# Mutating a nanobody against a Microbacterium HEPN domain protein

The target is a Cthe-2314-like HEPN domain-containing protein from an unclassified Microbacterium.

Target sequence: MSHSDHARQLGEVIIAWSNVTDRVERLFIDLADLNDPFVVGVFVEKIRDGQLDEVVHSLAAKLEDSPRDAIRDWIRRVRSARKQRNEYLHGVYLPQRHSDGQEHLYLLGRRVLDRNNATATPAMTKLLSSNLIQLHQELLDLQRRHDELVKEHFPWPVRRSHGEELDL

Starting nanobody, numbered sequentially rather than by an antibody scheme: QVQLQESGGGSVQAGGSLRLSCVASGSVSSIKIMDWYRQAPGKQRELVAGIRNNGDTGYGDFVKGRFTISRDNAKNTVYLQMDSLKPEDTAVYYCAASLGYLPRKDPDYWGHGTQVTVSS

A model of the two together, with the target as the first chain:
């Protein structure tokens, strides 16, 4: 994978990730039942990357078992995708020429300690276009799955007599 | 902020058709749901139809089969095609918009409404 190809594919992942995080934020807004856009904005701005997933997971406890489990399963997948995305954000990119005569792109990550031999070896992960393509596909599927679970568990609201609210 | 402007209301004979339009302006990229509600004199406001930004639709039980909701994303416009109109459909029809995907409370924004009158 060339640097240009990698940058383009990472760009696709970043765009798809934005669409997934928008859905996490909207689930937070819906489940927290916050109606003041300024207050919502303050919470979203102050909550660090990843912590909003945990808040959504906790707030789902207010729901009946089936919608609760669907949202929690979805959030678990979001957390996994975030870990994968973070691996591409936290390393140094190194081109390496292999015995096949082609350059391969590596990600130099955190050092792995060997306390028995008093060494610290950086972990190297070969970057494959298939890995970024798979992450991108998972993010697209996360968007699709979110839209499905909303349709399945949160049918279009019908305002009931006496101002009854949707049960959570 | 979001502003909603309805149009297309009017008077029609029973069995006739009307097409309502609602144009959204302002922070339109934040809208996830657009709805039509109606309120007849002396009655509570009720859901007619809704559409999510992905095209997923829903209808009130009384409407299924006669009305169709659709949207044109390029124009930020949602439509309600009303066919086989009955005198019971006489009401003020309101456009509404919501910023979240889940129904929790009333929609976040409302239009001013457009009158639909169906004569017997």

Every structure and effect here comes from computer prediction, and no binding was measured.

## Ile51 to Pro and Lys105 to Ala

The nanobody's Ile51, in CDR2, grazes the target's Trp156, while Lys105 in CDR3 has no steady partner. Predicted binding is greatly reduced, and the mutant finds no reliable placement. Proline may distort the backbone leading into CDR2, though either mutation could be responsible.

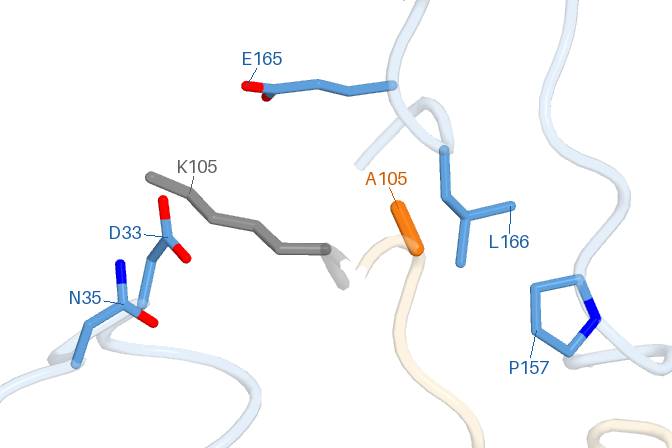
Lys105 to Ala near target Asp33, Asn35 and Glu165, with the old side chain gray, the new one orange and the target blue. Only one of the repeated predictions is pictured each time, with dashes for its possible hydrogen bonds; a bond that most other predictions lack is treated as absent in the text.

## Asp108 to Tyr

Asp108 in CDR3 makes no lasting contact with the target. With tyrosine here, the nanobody is expected to be a weaker binder. Its position on the target becomes uncertain, which the contacts do not explain.

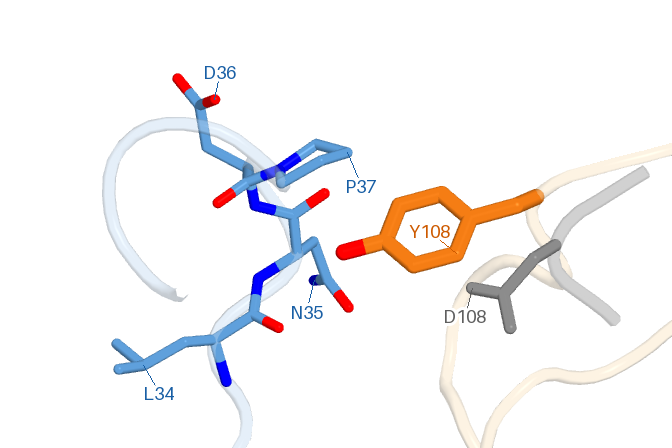
Asp108 to Tyr, overlaid on the parent pose near target Leu34, Asn35 and Pro37.

## Arg52 to Asn

Arg52 in CDR2 lies against the target's Val150 and Trp156 and hydrogen bonds to its Phe154 backbone. The mutation is predicted to improve binding, and this mutant becomes the parent sequence.

Asn52 keeps only the Trp156 contact. The nanobody shifts, and its Tyr101 loses a backbone hydrogen bond to target Asp30. These losses cannot account for the gain, which may come from the new fit as a whole.

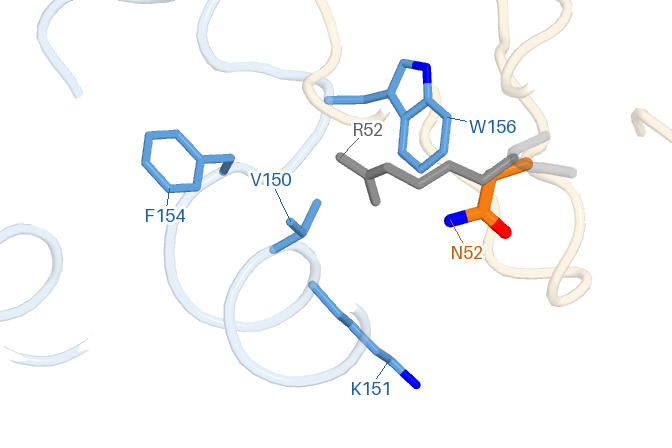
Arg52 to Asn beside target Val150, Phe154 and Trp156.

## Gly58 to Thr and Arg104 to Ser

Gly58 in CDR2 brushes the target's Trp156, and Arg104 in CDR3 forms a salt bridge with its Asp30. This pair is predicted to impair binding severely, leaving no dependable pose. Serine cannot supply the positive charge that suits this acidic patch, although threonine could also crowd the space glycine leaves.

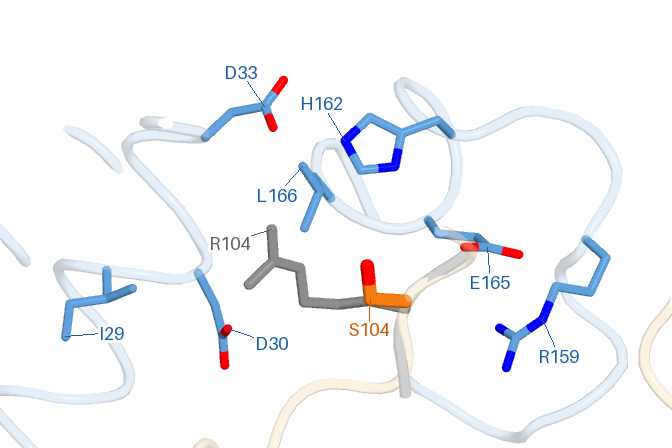
Arg104 to Ser, overlaid on the parent pose near target Asp30, Asp33 and Glu165.

## Asn52 to Arg, Leu102 to Lys and Asp108 to Tyr

Asn52 touches the target's Trp156, and Asp108 has no regular partner. Leu102 in CDR3 nestles among target Leu27, Asp30, Val150 and Phe154, with a backbone hydrogen bond to Asp30.

A much weaker binder is expected, and no clear pose emerges. Arg52 and Tyr108 have each been on the worse side of a comparison already, and Lys102 brings charge into a largely hydrophobic spot, so all three are suspects.

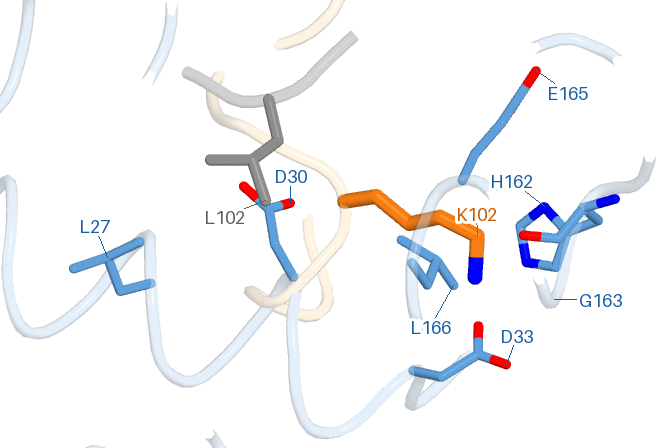
Leu102 to Lys, overlaid on the parent pose near target Leu27, Asp30 and Asp33.

## Asn52 to Arg, Asn54 to Phe and Asp106 to Asn

In CDR2, Asn52 rests on the target's Trp156 and Asn54 hydrogen bonds to its Asp147. Asp106 in CDR3 has no steady contact. Predicted binding is improved, and all three mutations enter the parent sequence.

Arg52 again meets target Val150 and Trp156 and hydrogen bonds to the backbone of Val150 and Phe154. Phe54 covers Asp147 and Val150, while Asn106 stays unengaged. The nanobody's Tyr101 regains its backbone bond to Asp30 but loses a hydrogen bond to Asp22, and its Asp56 gives up a salt bridge with Lys151. An aromatic ring on the target's helix is a plausible benefit, but its share is not isolated.

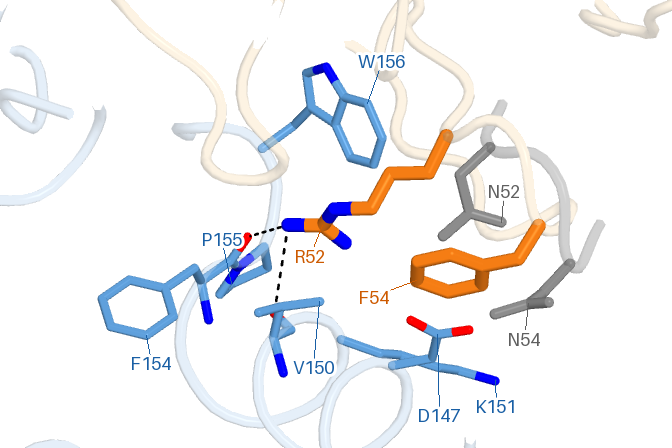
Asn52 to Arg and Asn54 to Phe beside target Asp147, Val150, Phe154 and Trp156.

## Asp56 to Leu, Gly100 to Ala and Arg104 to His

Asp56 leans on the target's Lys151, and Gly100 skims its Arg26 and Asp30. Arg104 makes a salt bridge with target Asp30 and a hydrogen bond to Asn35.

Predicted binding drops sharply, with no convincing placement. Histidine is shorter than arginine and mostly neutral, so it probably cannot keep the salt bridge, but the other two mutations may matter as well.

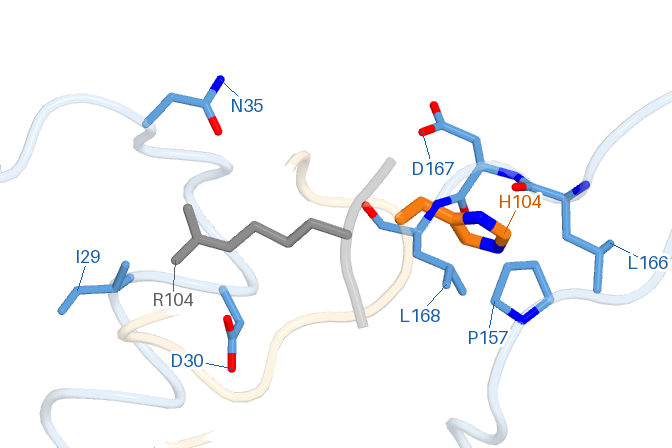
Arg104 to His, overlaid on the parent pose near target Asp30, Asn35 and Asp167.

## Leu102 to Lys

Leu102 fits against the target's Asp30, Val150 and Phe154, and its backbone hydrogen bonds to Asp30. Lysine alone is predicted to impair binding heavily, and the model cannot settle on a pose. In this parent sequence, the site seems unable to make up for trading a hydrophobic side chain for a charged one.

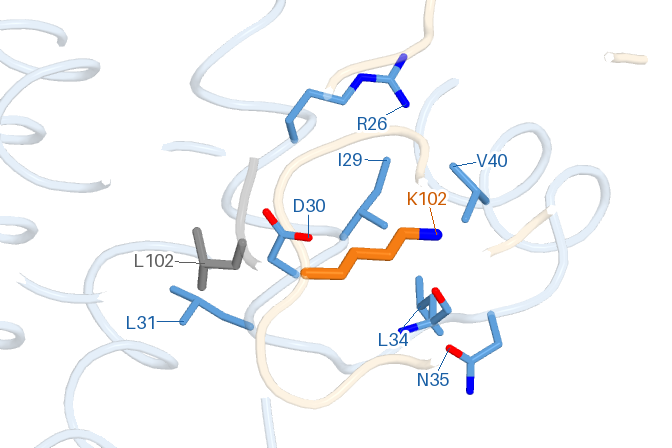
Leu102 to Lys, overlaid on the parent pose near target Arg26, Asp30 and Leu31.

## Lys32 to Tyr and Thr57 to Tyr

Lys32 in CDR1 forms a salt bridge with the target's Asp22 and lies along its Arg26. Thr57 in CDR2 only just reaches target Trp156. The mutant is expected to be a far weaker binder.

Tyr32 touches and hydrogen bonds to both Asp22 and Arg26, while Tyr57 remains peripheral. The nanobody's Phe54 loses target Val150, and its Tyr101 loses Arg23. Neutral hydrogen bonds may be a poor substitute for the charge pair, though Tyr57 cannot be cleared.

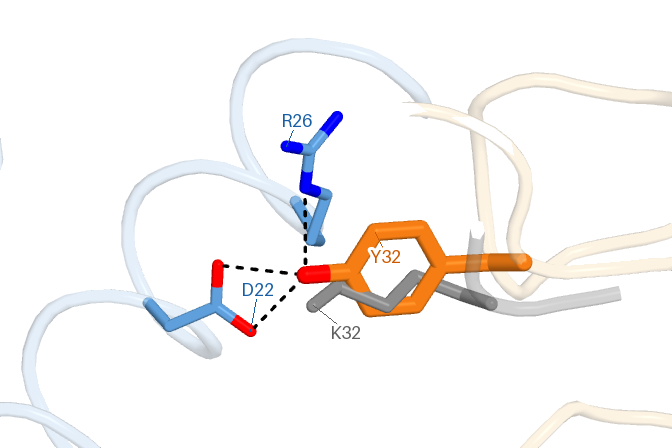
Lys32 to Tyr beside target Asp22 and Arg26.

## Tyr101 to Asn

Tyr101 in CDR3 spans the target's Arg23, Arg26, His146 and Val150, with a backbone hydrogen bond to Asp30. With asparagine, predicted binding is strongly reduced.

The backbone bond survives, but only His146 remains in side-chain contact. The nanobody's Arg104 and Lys105 also lose salt bridges to target Asp30 and Asp167, respectively. The large ring probably anchors the loop by filling space between target helices that asparagine leaves empty.

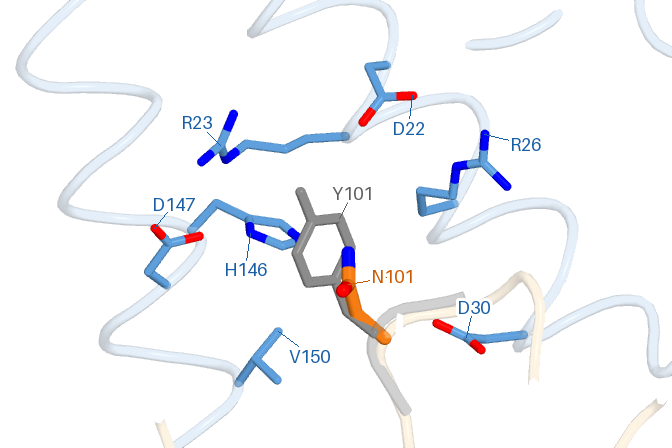
Tyr101 to Asn among target Arg23, Arg26, His146 and Val150.

## Arg52 to Ala, Phe54 to Trp and Asp108 to Thr

Arg52 contacts the target's Val150 and Trp156 and bonds to the backbone of Val150 and Phe154. Phe54 covers target Asp147 and Val150, and Asp108 grazes Asn35. Together, the mutations are predicted to impair binding greatly.

The nanobody shifts: Ala52 hardly reaches Trp156, Trp54 has no steady partner, and Thr108 settles against Asn35. New contacts form along target Pro155 to Val158, but CDR1 loses its hold on Asp22, Arg26 and Trp156. Weakening two CDR2 contacts at once may let the nanobody slide.

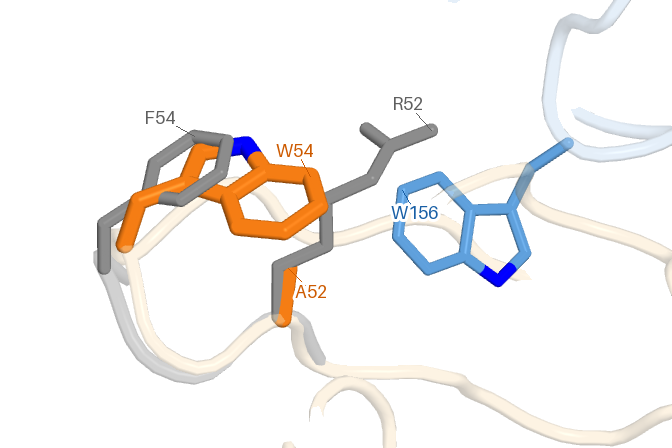
Arg52 to Ala and Phe54 to Trp near target Trp156, with the parent overlaid on the new pose.

## Phe54 to Glu and Leu99 to Ala

Phe54 sits on the target's Asp147 and Val150, while Leu99 in CDR3 lightly touches its Arg26. Predicted binding is reduced.

Ala99 makes a backbone hydrogen bond to Arg26. Glu54 loses Val150 and puts a negative charge next to Asp147, making repulsion a likely contributor.

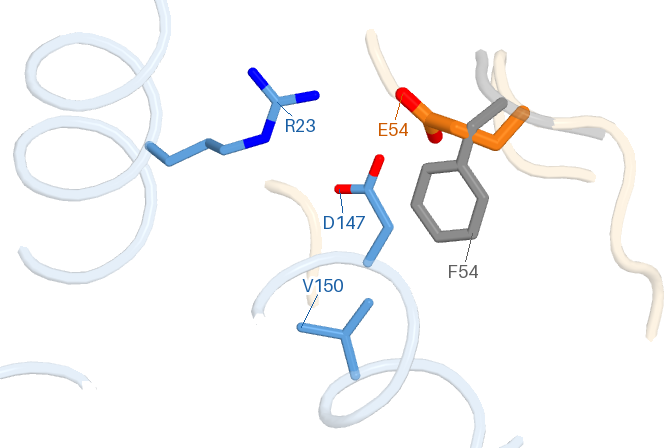
Phe54 to Glu near target Arg23, Asp147 and Val150.

## Arg52 to Phe, Asp56 to Glu and Pro103 to Val

Arg52 bonds to the target's backbone beside Trp156, Asp56 meets its Lys151, and Pro103 in CDR3 rests against its Phe154 and Trp156. This mutant is expected to bind much more weakly and has no trustworthy pose. Phenylalanine cannot make arginine's hydrogen bonds, and valine lacks proline's rigid ring, but the effects cannot be separated.

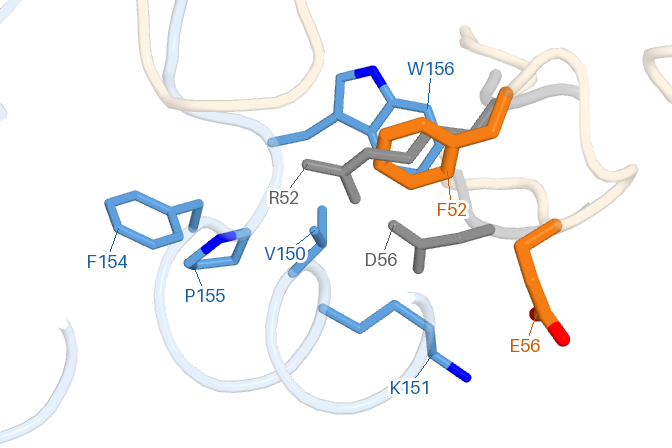
Arg52 to Phe and Asp56 to Glu near target Val150, Lys151, Phe154 and Trp156.

## Phe54 to Arg and Pro103 to Ile

Phe54 lies over the target's Asp147 and Val150, and Pro103 against its Phe154 and Trp156. Predicted binding falls steeply, and the placement is again uncertain. Both replacements for Pro103 are hydrophobic, hinting that proline's shape matters, though neither is tested alone.

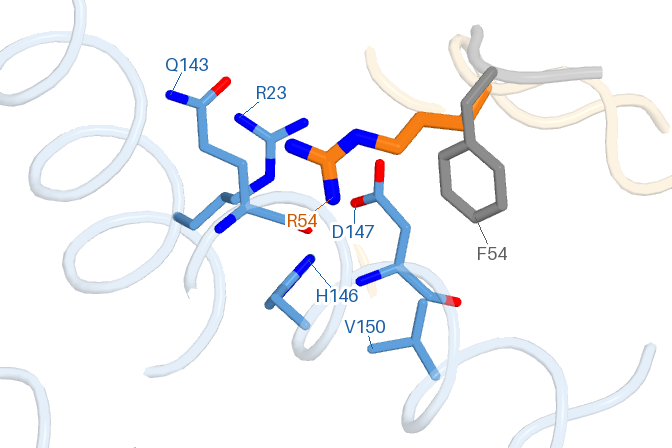
Phe54 to Arg, overlaid on the parent pose near target Arg23, Asp147 and Val150.

## Ile33 to Met and Phe54 to Trp

Ile33 in CDR1 touches the target's Trp156, and Phe54 its Asp147 and Val150. The result is expected to be a weaker binder.

Both new residues keep these partners, and the nanobody's Ser30 gains a backbone bond to target Arg26. However, its Tyr101 loses Arg23 and its Lys105 loses the Asp167 salt bridge. The altered shapes may nudge CDR3 out of its preferred fit.

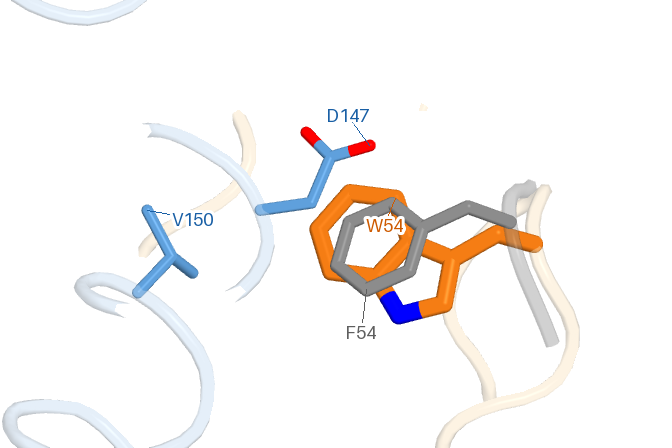
Phe54 to Trp beside target Asp147 and Val150.

## Asp35 to Tyr and Leu102 to Lys

The nanobody's Asp35, in CDR1, hydrogen bonds to the target's Trp156. Leu102 contacts target Asp30, Val150 and Phe154. This combination is predicted to improve binding and becomes the parent sequence.

Tyr35 lies against Trp156. Lys102 keeps the backbone bond to Asp30 and its contacts with Asp30 and Phe154, exchanging Val150 for Leu168. The nanobody's Asp56 now hydrogen bonds to Trp156 and its Phe54 reaches Lys151, although Arg104 loses its Asp30 salt bridge.

Lys102 alone sharply reduced predicted binding in the same background, so Tyr35 makes the difference. Its ring may seat the nanobody in a way that accommodates lysine. Whether Tyr35 would do better with Leu102 is untested.

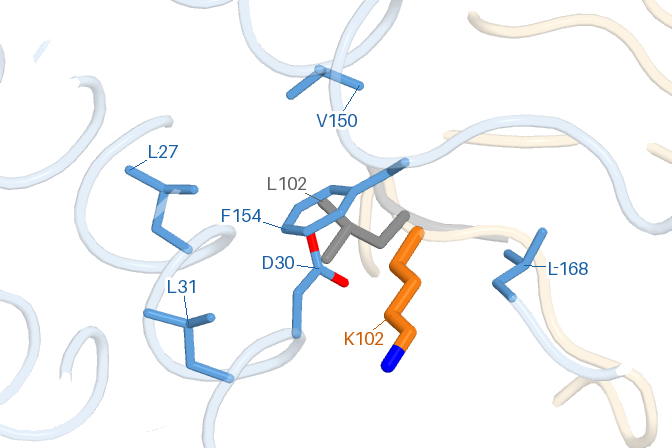
Leu102 to Lys among target Asp30, Val150, Phe154 and Leu168.

## Gly100 to Tyr

Gly100 in CDR3 passes lightly over the target's Arg26, Ile29 and Asp30. Tyrosine is predicted to impair binding substantially.

The ring meets Ile29, and the nanobody's Arg104 recovers its Asp30 salt bridge. Yet its Ser30 loses target Arg26, Phe54 loses Lys151, and Leu99 loses Pro37. Glycine's small size or flexibility probably lets the loop hug the helix, consistent with the poor showing of the mutant containing Ala100.

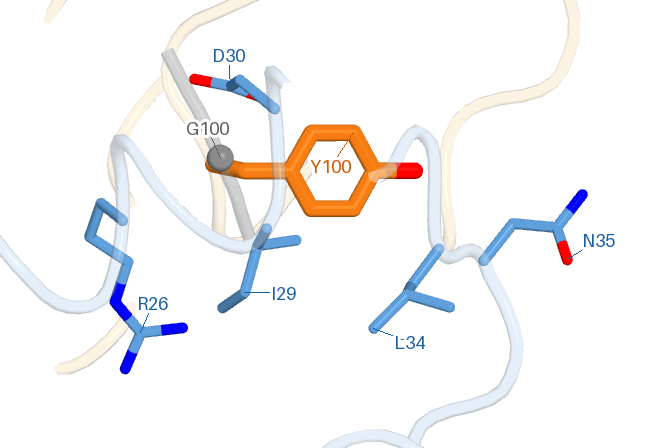
Gly100 to Tyr beside target Arg26, Ile29 and Asp30.

## What this target wants

The best design carries Asp35 to Tyr, Asn54 to Phe, Leu102 to Lys and Asp106 to Asn. It has a confidently modelled interface and is expected to be a much stronger binder than the starting nanobody.

Final sequence: QVQLQESGGGSVQAGGSLRLSCVASGSVSSIKIMYWYRQAPGKQRELVAGIRNFGDTGYGDFVKGRFTISRDNAKNTVYLQMDSLKPEDTAVYYCAASLGYKPRKNPDYWGHGTQVTVSS

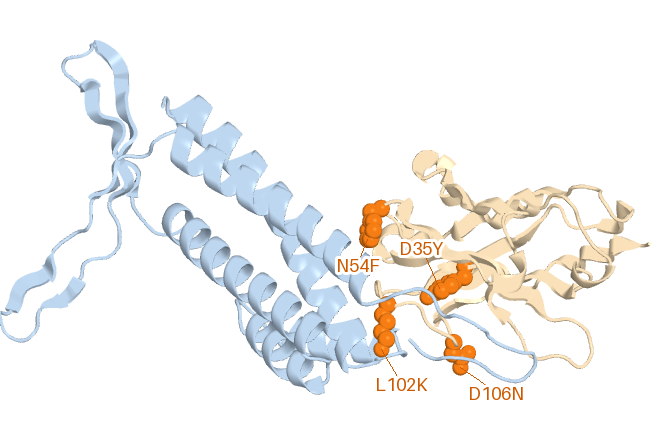
The final complex, with the target pale blue, the nanobody pale orange and the side chains that differ from the start as orange spheres.

The predictions favor a CDR3 that fits closely against the target's Arg26 and Asp30. Single mutants argue most clearly for a tiny residue at nanobody position 100 and a large aromatic at 101, reaching target His146 and Val150. Position 102 depends on context, with lysine favored only alongside Tyr35.

The target's Phe154 and Trp156 form the other main foothold, met by nonpolar surfaces from the nanobody's Ile33, Tyr35 and Pro103. Arg52 adds a hydrogen bond to the target backbone, though asparagine was preferred in the starting background. Nearby, Phe54 is the favored cover for target Asp147.

On evidence from combined mutations, the predictions also favor positive charges at nanobody positions 32 and 104, facing target Asp22 and Asp33. They argue against charge or extra bulk at 54 and against replacing Pro103, while single mutants warn against tyrosine at 100 or 108 and against shrinking Tyr101.